A minibinder against a cobalamin-binding domain from Belnapia

The starting design is an 85-residue helical minibinder, modelled against a cobalamin B12-binding domain-containing protein from Belnapia.

Target: MADTAPIDALGAMLLQHDFASAVAYVEATHRSGMAVEDVYLDLLAPTARLLGQFWADDVCDFATVTLGLGQLRRIRESLVSHLVEGAQPLRAAGHSVLLVPVPGEQHVFGLEMVADFFRRAGWQAQSVPIRSISDLTGMLRRVHVDILGLTLGGTQRMDLLAATIRKARQASRNRGMAVMVGGPAFVGHPEYAALVGADATAADAREAPIQAARLLRLLVERA

Starting design: MTVDEVFDQLMSLLKNSDDPEDMNFYLPNYVSYLHSKKESASKEERKKIVENLKELIEYVKGKEGEVFGKPDVEELEDLLEFFSR

The predicted pose of the binder on its target:
């Protein structure tokens, strides 16, 4: 049984605009022994999802959710140096990864978090608000990308994701570009990656750079 | 909330902020909201979004050189083009 009490506590502080307490709470959680990567995955990300759910359920208004998400981004940014300190790059480090939402998806906080984990592993990572297929393909024609990462929240847009992947591969100036997919749609269903035409999926942000490095290694072996 | 109510709240947040860097934290959530409206907005909502985006773009351009860069304005302009069709 997952303990949601820390998530509920942080969420309540953010909804009440008690940002000083929110910062102190996250810092205390880290000092009590929770590693920064676990703070990201088990506290910050779930709290962002909770705030998004409150807005979706009309529990709170746009201003309240936006202020809360903004504070979570500030907390994430304040922790980035701790995430990368002491980390050892993966052997495939130095390669580029482009992380974008599937067109119409709203989960930008999660992508920023994934980018931080890639940077910790030594990748040149960008989380980019490219929200249309034409914007994505335009960028892929101009910029060399080793890994394209796409996130999908639900299975309703699987066909759009598959079409996006096909067009991204056609447009990419890197003919060897690999495609990874992630997000809630793939939890418990790793086989969906192949159905949409991706090369791999990762269970979470911690695993994403590991799977990306493995994928690059396989592609080099085939060349 | 209506399209105009969301926009009014965004503008209130931006105009009442004491820290010009706050724009970097508030605009992404509004942009995400507009992307969610690409497939669902009614013809009436699209007209309102166009008017709101024109006002937002002018506001953001007035802050150029403080916080908001050219790429962020470009995304707002792309959304304006989309909803204007």
């Amino acid at each position: 049984m997952a303990d949601t009490a820390p998530i509920d506590a942080l969420g309540a502080m953010l909804l009440q605009h008690d940002f000083a307490s929110a910062v102190a709470y996250v810092e205390a959680t880290h000092r009590s022994g929770m590693a920064v990567e676990d703070v990201y995955l088990d506290l910050l990300a779930p709290t962002a999802r909770l705030l998004g759910q409150f807005w979706a359920d009309d529990v709170c208004d746009f201003a309240t959710v936006t202020l809360g998400l903004g504070q979570l981004r500030r907390i994430r940014e304040s922790l980035v140096s701790h995430l990368v300190e002491g980390a050892q790059p993966l052997r495939a480090a130095g390669h580029s990864v482009l992380l974008v939402p599937v067109p119409g998806e709203q989960h930008v906080f999660g992508l920023e978090m994934v980018a931080d984990f890639f940077r910790r592993a030594g990748w040149q990572a960008q989380s980019v608000p490219i929200r249309s297929i034409s914007d994505l393909t335009g960028m892929l024609r101009r910029v060399h990308v080793d890994i394209l990462g796409l996130t999908l929240g639900g299975t309703q847009r699987m066909d759009l994701l598959a079409a996006t992947i096909r067009k991204a591969r056609q447009a990419s100036r890197n003919r060897g570009m690999a495609v990874m997919v992630g997000g809630p749609a793939f939890v418990g269903h790793p086989e969906y990656a192949a159905l949409v035409g991706a090369d791999a999926t990762a269970a979470d942000a911690r695993e994403a750079p590991i799977q990306a490095a493995r994928l690059l290694r396989l592609l080099v072996e085939r060349a | 909330m209506t399209v105009d109510e969301v926009f009014d709240q965004l503008m209130s947040l931006l105009k009442n902020s004491d820290d010009p860097e706050d724009m970097n934290f508030y605009l992404p959530n509004y942009v995400s909201y507009l992307h969610s409206k690409k497939e669902s907005a009614s013809k009436e909502e699209r007209k309102k979004i166009v008017e709101n985006l024109k006002e937002l773009i002018e506001y953001v351009k007035g802050k150029e050189g403080e916080v908001f860069g050219k790429p962020d304005v470009e995304e707002l302009e792309d959304l304006l083009e989309f909803f204007s069709r």

All structures and binding changes here are computed predictions, with no experiment behind them.

The binder's first two helices lie against a target helix bearing Phe62, Ala63, Thr66 and Leu67. Helix 2 continues toward the target's loop residues Gln106, Arg131 and Arg157, and helix 4 also reaches Arg131. Each mutant is built on the baseline, the best design so far, and mutated residues are always the binder's.

Glu39Arg reverses a helix 2 charge that pairs with target Arg157. The mutation is predicted to be neutral, and the baseline stays. Arg39 finds no lasting partner, so this salt bridge seems dispensable.

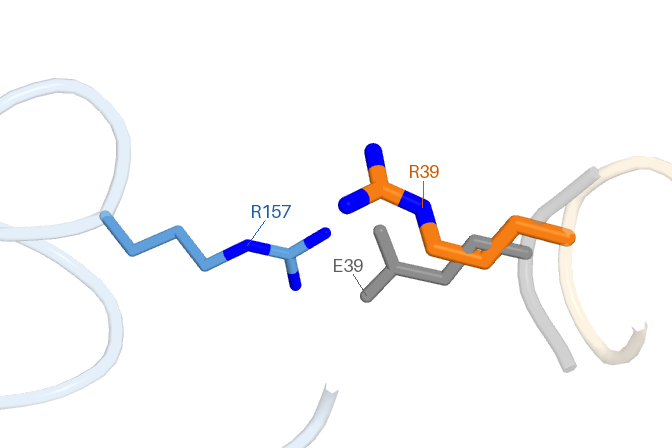
Glu39Arg beside target Arg157, with the old side chain gray, the new one orange and target residues blue. Dashes in these pictures mark polar contacts in a single prediction; the discussion ignores those that don't recur across predictions.

In Leu13Tyr/Tyr33Val/Lys38Arg/Glu39Asp, the old residues respectively contact the target's Ala63/Thr66/Leu67 patch, rest on its Trp55, graze its Arg131 and pair with its Arg157. The mutant falls far behind in the prediction and is dropped. It cannot be placed reliably; crowding at 13 or lost packing at 33 could be responsible.

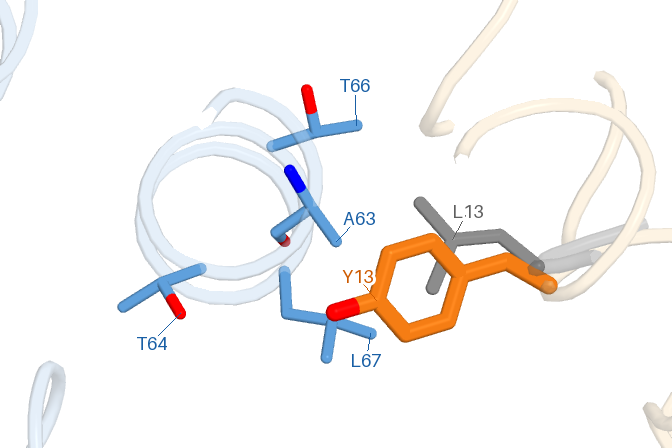
Leu13Tyr, laid onto the baseline pose, with target Ala63, Thr66 and Leu67.

Gln9Lys replaces a helix 1 residue that hydrogen-bonds to target Asp61 and the backbone of Phe62 and Ala63. It is predicted to be strongly deleterious and is discarded. No dependable pose remains. Lysine could pair with an aspartate, but unlike an amide it cannot accept hydrogen bonds, which this site probably requires.

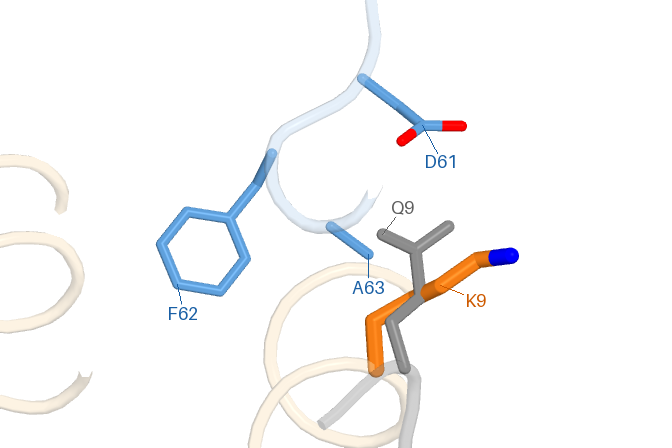
Gln9Lys with target Asp61, Phe62 and Ala63.

Tyr26His shrinks a helix 2 ring lying against target Thr66 and Leu67. This is predicted to diminish binding, so tyrosine stays. Histidine hydrogen-bonds to Thr66 but leaves Leu67, suggesting that nonpolar coverage is worth more here than an added polar bond.

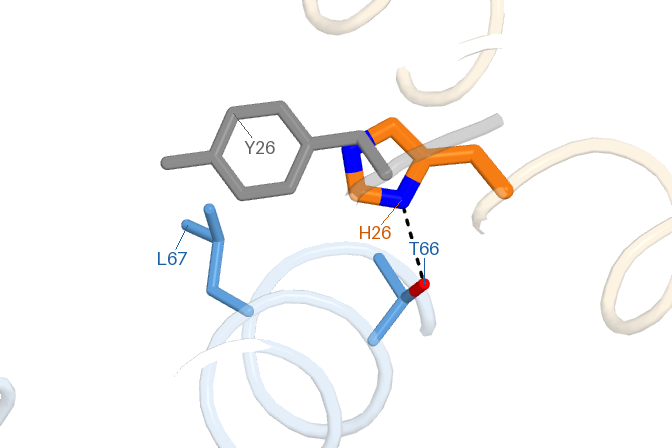
Tyr26His with target Thr66 and Leu67.

Pro28Gln alters a helix 2 residue that only brushes target Arg73. The mutant comes out ahead in the prediction and becomes the baseline. Gln28 itself just skims target Pro129 and Arg131, but binder Phe25, Asn29 and Val31 gain packing on target Leu69, Thr66 and Arg131, respectively. Removing a proline may let the helix settle more closely.

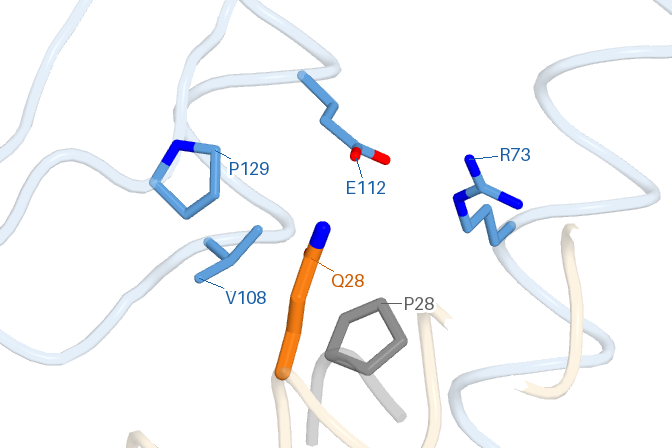
Pro28Gln with target Arg73, Val108, Glu112 and Pro129.

Glu21Lys flips a helix 2 charge sitting near the like-charged target Glu77. Predicted binding is about the same, and the mutation is set aside. Lysine only grazes target Arg73 and Glu77, while binder Val31 and Ser32 lose target Arg131. Any relief of repulsion appears to count for little.

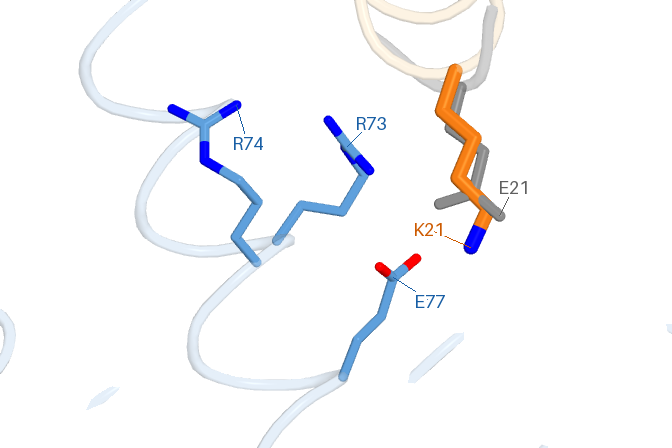
Glu21Lys with target Arg73, Arg74 and Glu77.

Leu13Phe enlarges the helix 1 residue seated on target Ala63, Thr66 and Leu67. It is predicted to diminish binding sharply and is not kept. The ring adds target Phe62 to those contacts, but binder Met1 and Leu10 lose that same residue. The extra bulk probably disturbs the seating of helix 1.

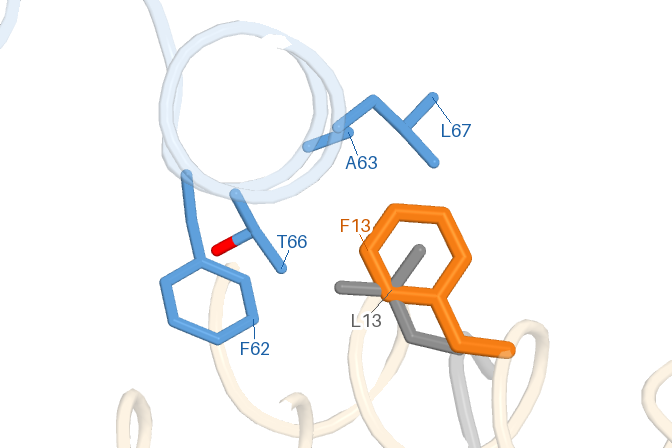
Leu13Phe with target Phe62, Ala63, Thr66 and Leu67.

Leu13His/Tyr30Leu/Ser32His/Ser36Asn changes that leucine along with residues touching target Phe62, Arg131 and Gln106, respectively. The combination is predicted to be highly deleterious and is dropped. The binder shifts: His13 retains only target Leu67, Leu30 has no stable contact, and Gln9 loses its bond to target Asp61. His32 reaches target Phe62 and Gln106, apparently too little to compensate.

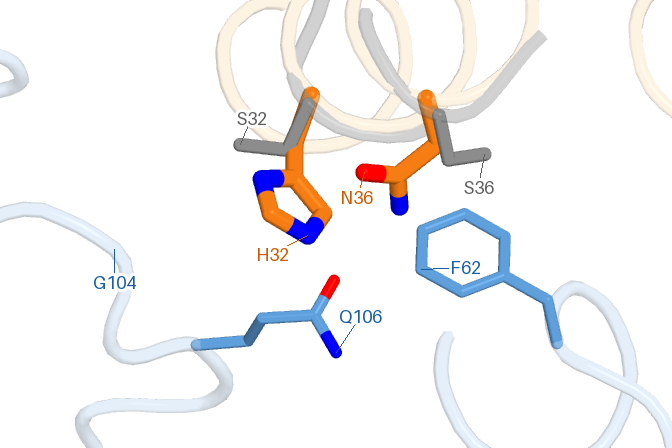
Ser32His/Ser36Asn near target Phe62, Gly104 and Gln106, with the old binder laid onto the new pose.

In Glu21Asp/Phe25Leu/Ser36Tyr/Glu75Gln, the old residues respectively sit near target Glu77, cover its Leu69, Gly70 and Arg73, touch its Gln106 and pair with its Arg131. The prediction is neutral, leaving the baseline in place. Leu25 keeps only Leu69, Tyr36 has no steady partner, and Gln75 still leans on Arg131. New contacts elsewhere, including binder His35 with target Gly104, may offset the losses.

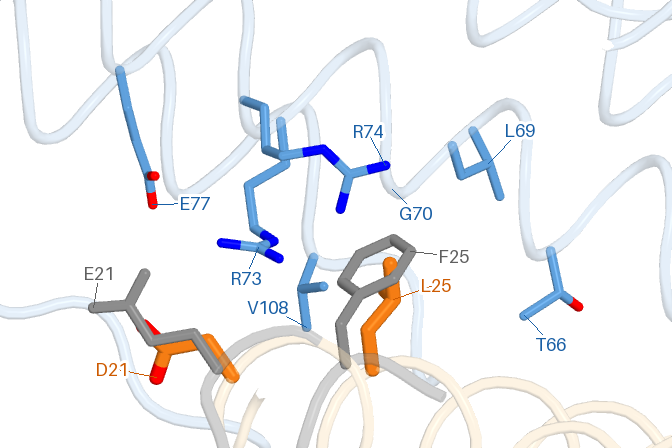
Phe25Leu/Glu21Asp with target Leu69, Gly70, Arg73 and Glu77.

Gln9Val/Glu21Gln/Asn29Met/Tyr30Leu replaces the hydrogen-bonding partners of target Asp61 (Gln9) and Thr66 (Asn29), the charge near its Glu77, and a ring on its Phe62. This mutant comes out far behind in the prediction and is discarded. Its placement is uncertain. Losing Gln9 is a likely cause, given the lysine result, though it is not isolated here.

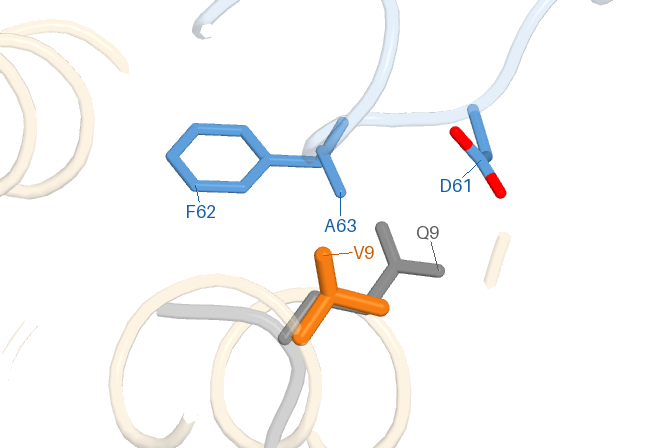
Gln9Val, laid onto the baseline pose, with target Asp61, Phe62 and Ala63.

Asn29Met/Glu74Asp/Glu75Trp changes the asparagine against target Phe62 and Thr66, a helix 4 residue with no steady contact, and the salt-bridge partner of target Arg131. It is predicted to boost binding, and all three mutations enter the baseline. Met29 gives up the hydrogen bond but extends to target Leu69, Trp75 lies against Arg131, and Asp74 stays clear. Broader nonpolar packing plausibly helps, though the credit cannot be divided.

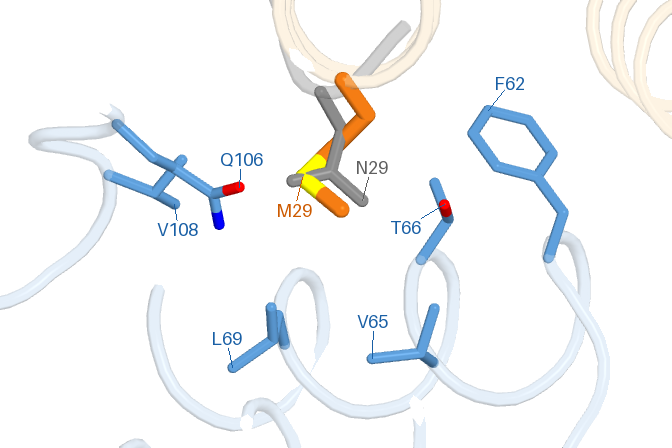
Asn29Met with target Phe62, Thr66, Leu69 and Val108.

In Glu21Lys/Val31Lys/Ser36Asp/Gly69Ser, only Glu21 starts with steady contacts, now pairing with target Arg73 while still near Glu77. The set is predicted to be beneficial and becomes the baseline. Lys21 touches those residues lightly, Lys31 reaches target Gln106, and Asp36 and Ser69 have no lasting partners. Binder Met29 gains target Val108, and His35 bonds to the backbone of target Gly104. Since Glu21Lys alone was neutral earlier, a closer fit against this loop may be the explanation.

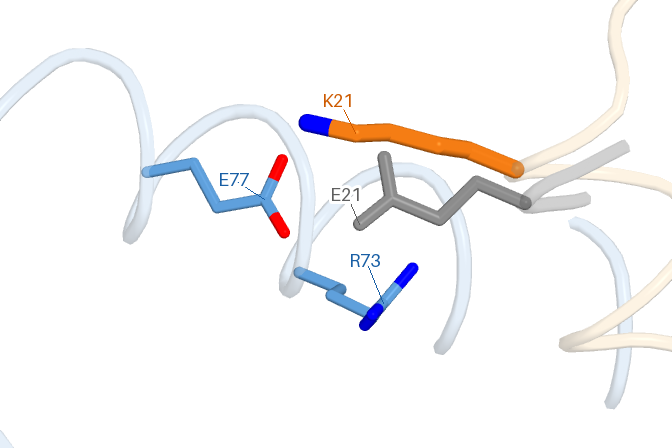
Glu21Lys with target Arg73 and Glu77.

His35Phe replaces the helix 2 ring that bonds to target Gly104 and also contacts Glu105 and Arg157. The mutation is predicted to be neutral, so histidine remains. Phenylalanine covers the same residues without the hydrogen bond, implying that packing matters more here.

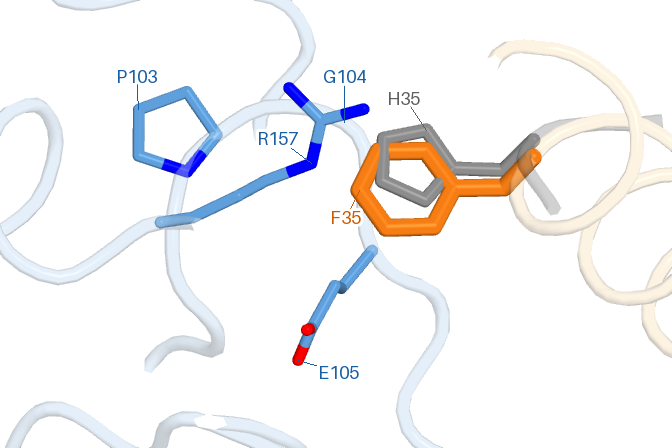
His35Phe with target Gly104, Glu105 and Arg157.

Lys21Glu/Lys31His/His35Tyr changes that ring together with the lysines by target Arg73/Glu77 and Gln106. The mutant comes out behind in the prediction and is dropped. Glu21 again faces a like charge, His31 loses Gln106, and Tyr35 touches target Pro103 and Gly104 while leaving Glu105 and Arg157. Binder Phe25 and Met29 also lose target Val108, consistent with a looser hold on the loop.

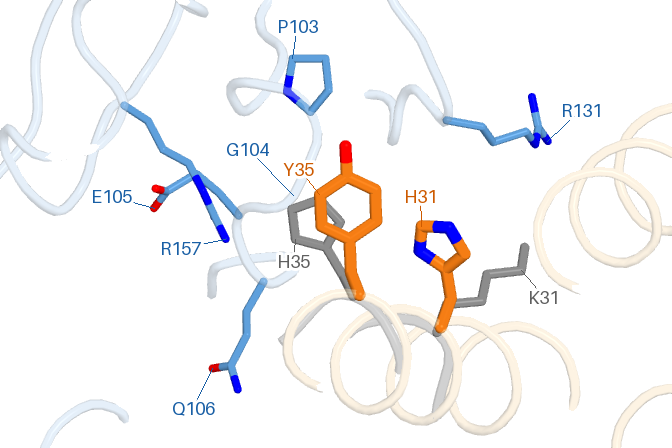
His35Tyr/Lys31His with target Pro103, Gly104, Glu105, Gln106 and Arg157.

Gln9His/Phe25Thr/Ser32Asn alters the glutamine at target Asp61, the ring now spanning target Thr66, Leu69, Gly70, Arg73 and Val108, and a serine against target Gln106. Predicted binding drops steeply, and the baseline stands. No trustworthy pose emerges, as with the earlier Gln9 replacements, although shrinking Phe25 could contribute.

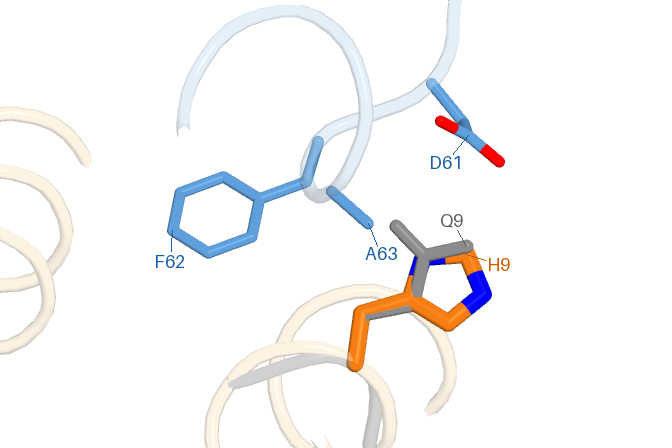
Gln9His, laid onto the baseline pose, with target Asp61, Phe62 and Ala63.

Val6Glu/Leu13Val/Tyr26Lys/Asp78Leu replaces three residues covering the target's Phe62-to-Leu67 stretch, plus a helix 4 aspartate paired with its Arg131. It is predicted to be severely deleterious and is discarded. The binder sits differently, with Glu6 and Val13 disengaged, Lys26 skimming target Val80, and Leu78 on target Met139 and Arg142. Putting charges into a largely nonpolar contact probably undermines the original site.

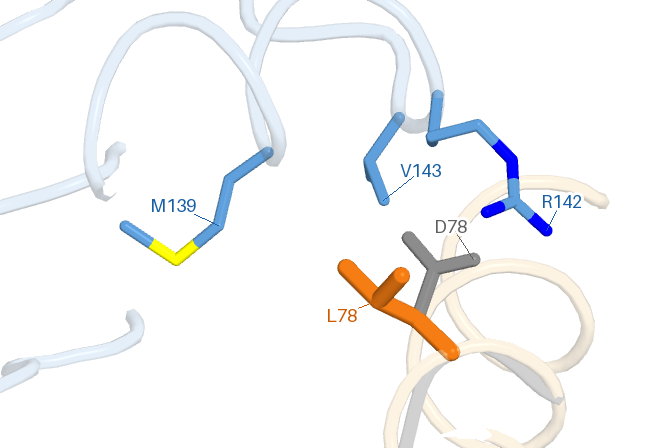
Asp78Leu with target Met139, Arg142 and Val143, the old binder laid onto the new pose.

His35Asn/Asp74Glu/Trp75Glu changes the ring on target Gly104, an aspartate grazing target Arg131, and the tryptophan now spread across target Gly104, Pro129, Ile130 and Arg131. This is predicted to diminish binding and is not kept. Asn35 and Glu74 have no steady contacts, and Glu75 retains only Arg131. Losing both rings likely leaves the loops poorly covered.

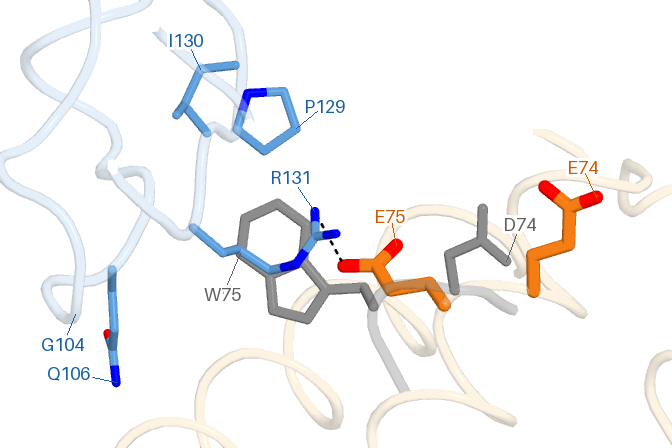
Trp75Glu/Asp74Glu with target Gly104, Pro129, Ile130 and Arg131.

The best design overall carries Glu21Lys/Pro28Gln/Asn29Met/Val31Lys/Ser36Asp/Gly69Ser/Glu74Asp/Glu75Trp. It comes out far ahead of the start in the prediction, with a confidently modelled interface.

Final design: MTVDEVFDQLMSLLKNSDDPKDMNFYLQMYKSYLHDKKESASKEERKKIVENLKELIEYVKGKEGEVFSKPDVDWLEDLLEFFSR

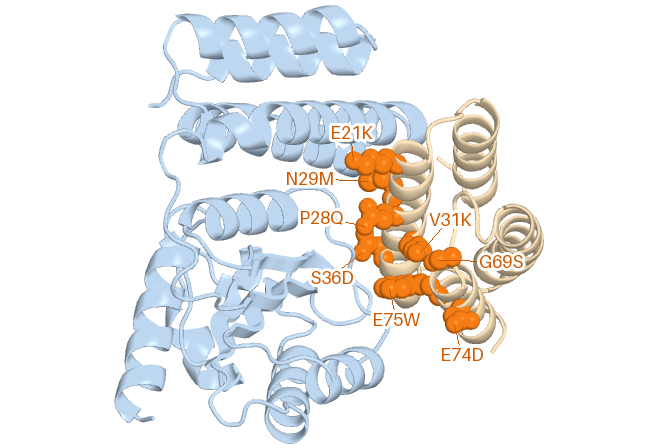
The final complex, with the target pale blue, the binder pale orange and the changed side chains as orange spheres.

Against this target, the predictions favor a binder with glutamine at 9, bonding to target Asp61 and the adjacent backbone, and closely fitted nonpolar cover for the target's Phe62 helix. That means leucine at 13 and tyrosine at 26, with Val6, Leu10, Phe25 and Met29 around them. Helix 2 does better with glutamine than proline at 28.

At the target's loops, the predictions favor histidine or phenylalanine at binder position 35, along with Lys31 and Trp75, though the evidence for those two comes only from combined mutations. Charge at binder positions 21 and 39 matters little when changed alone. The changes to avoid are replacing Gln9, adding bulk at 13, shrinking the ring at 26 and, probably, introducing charges into the nonpolar patch.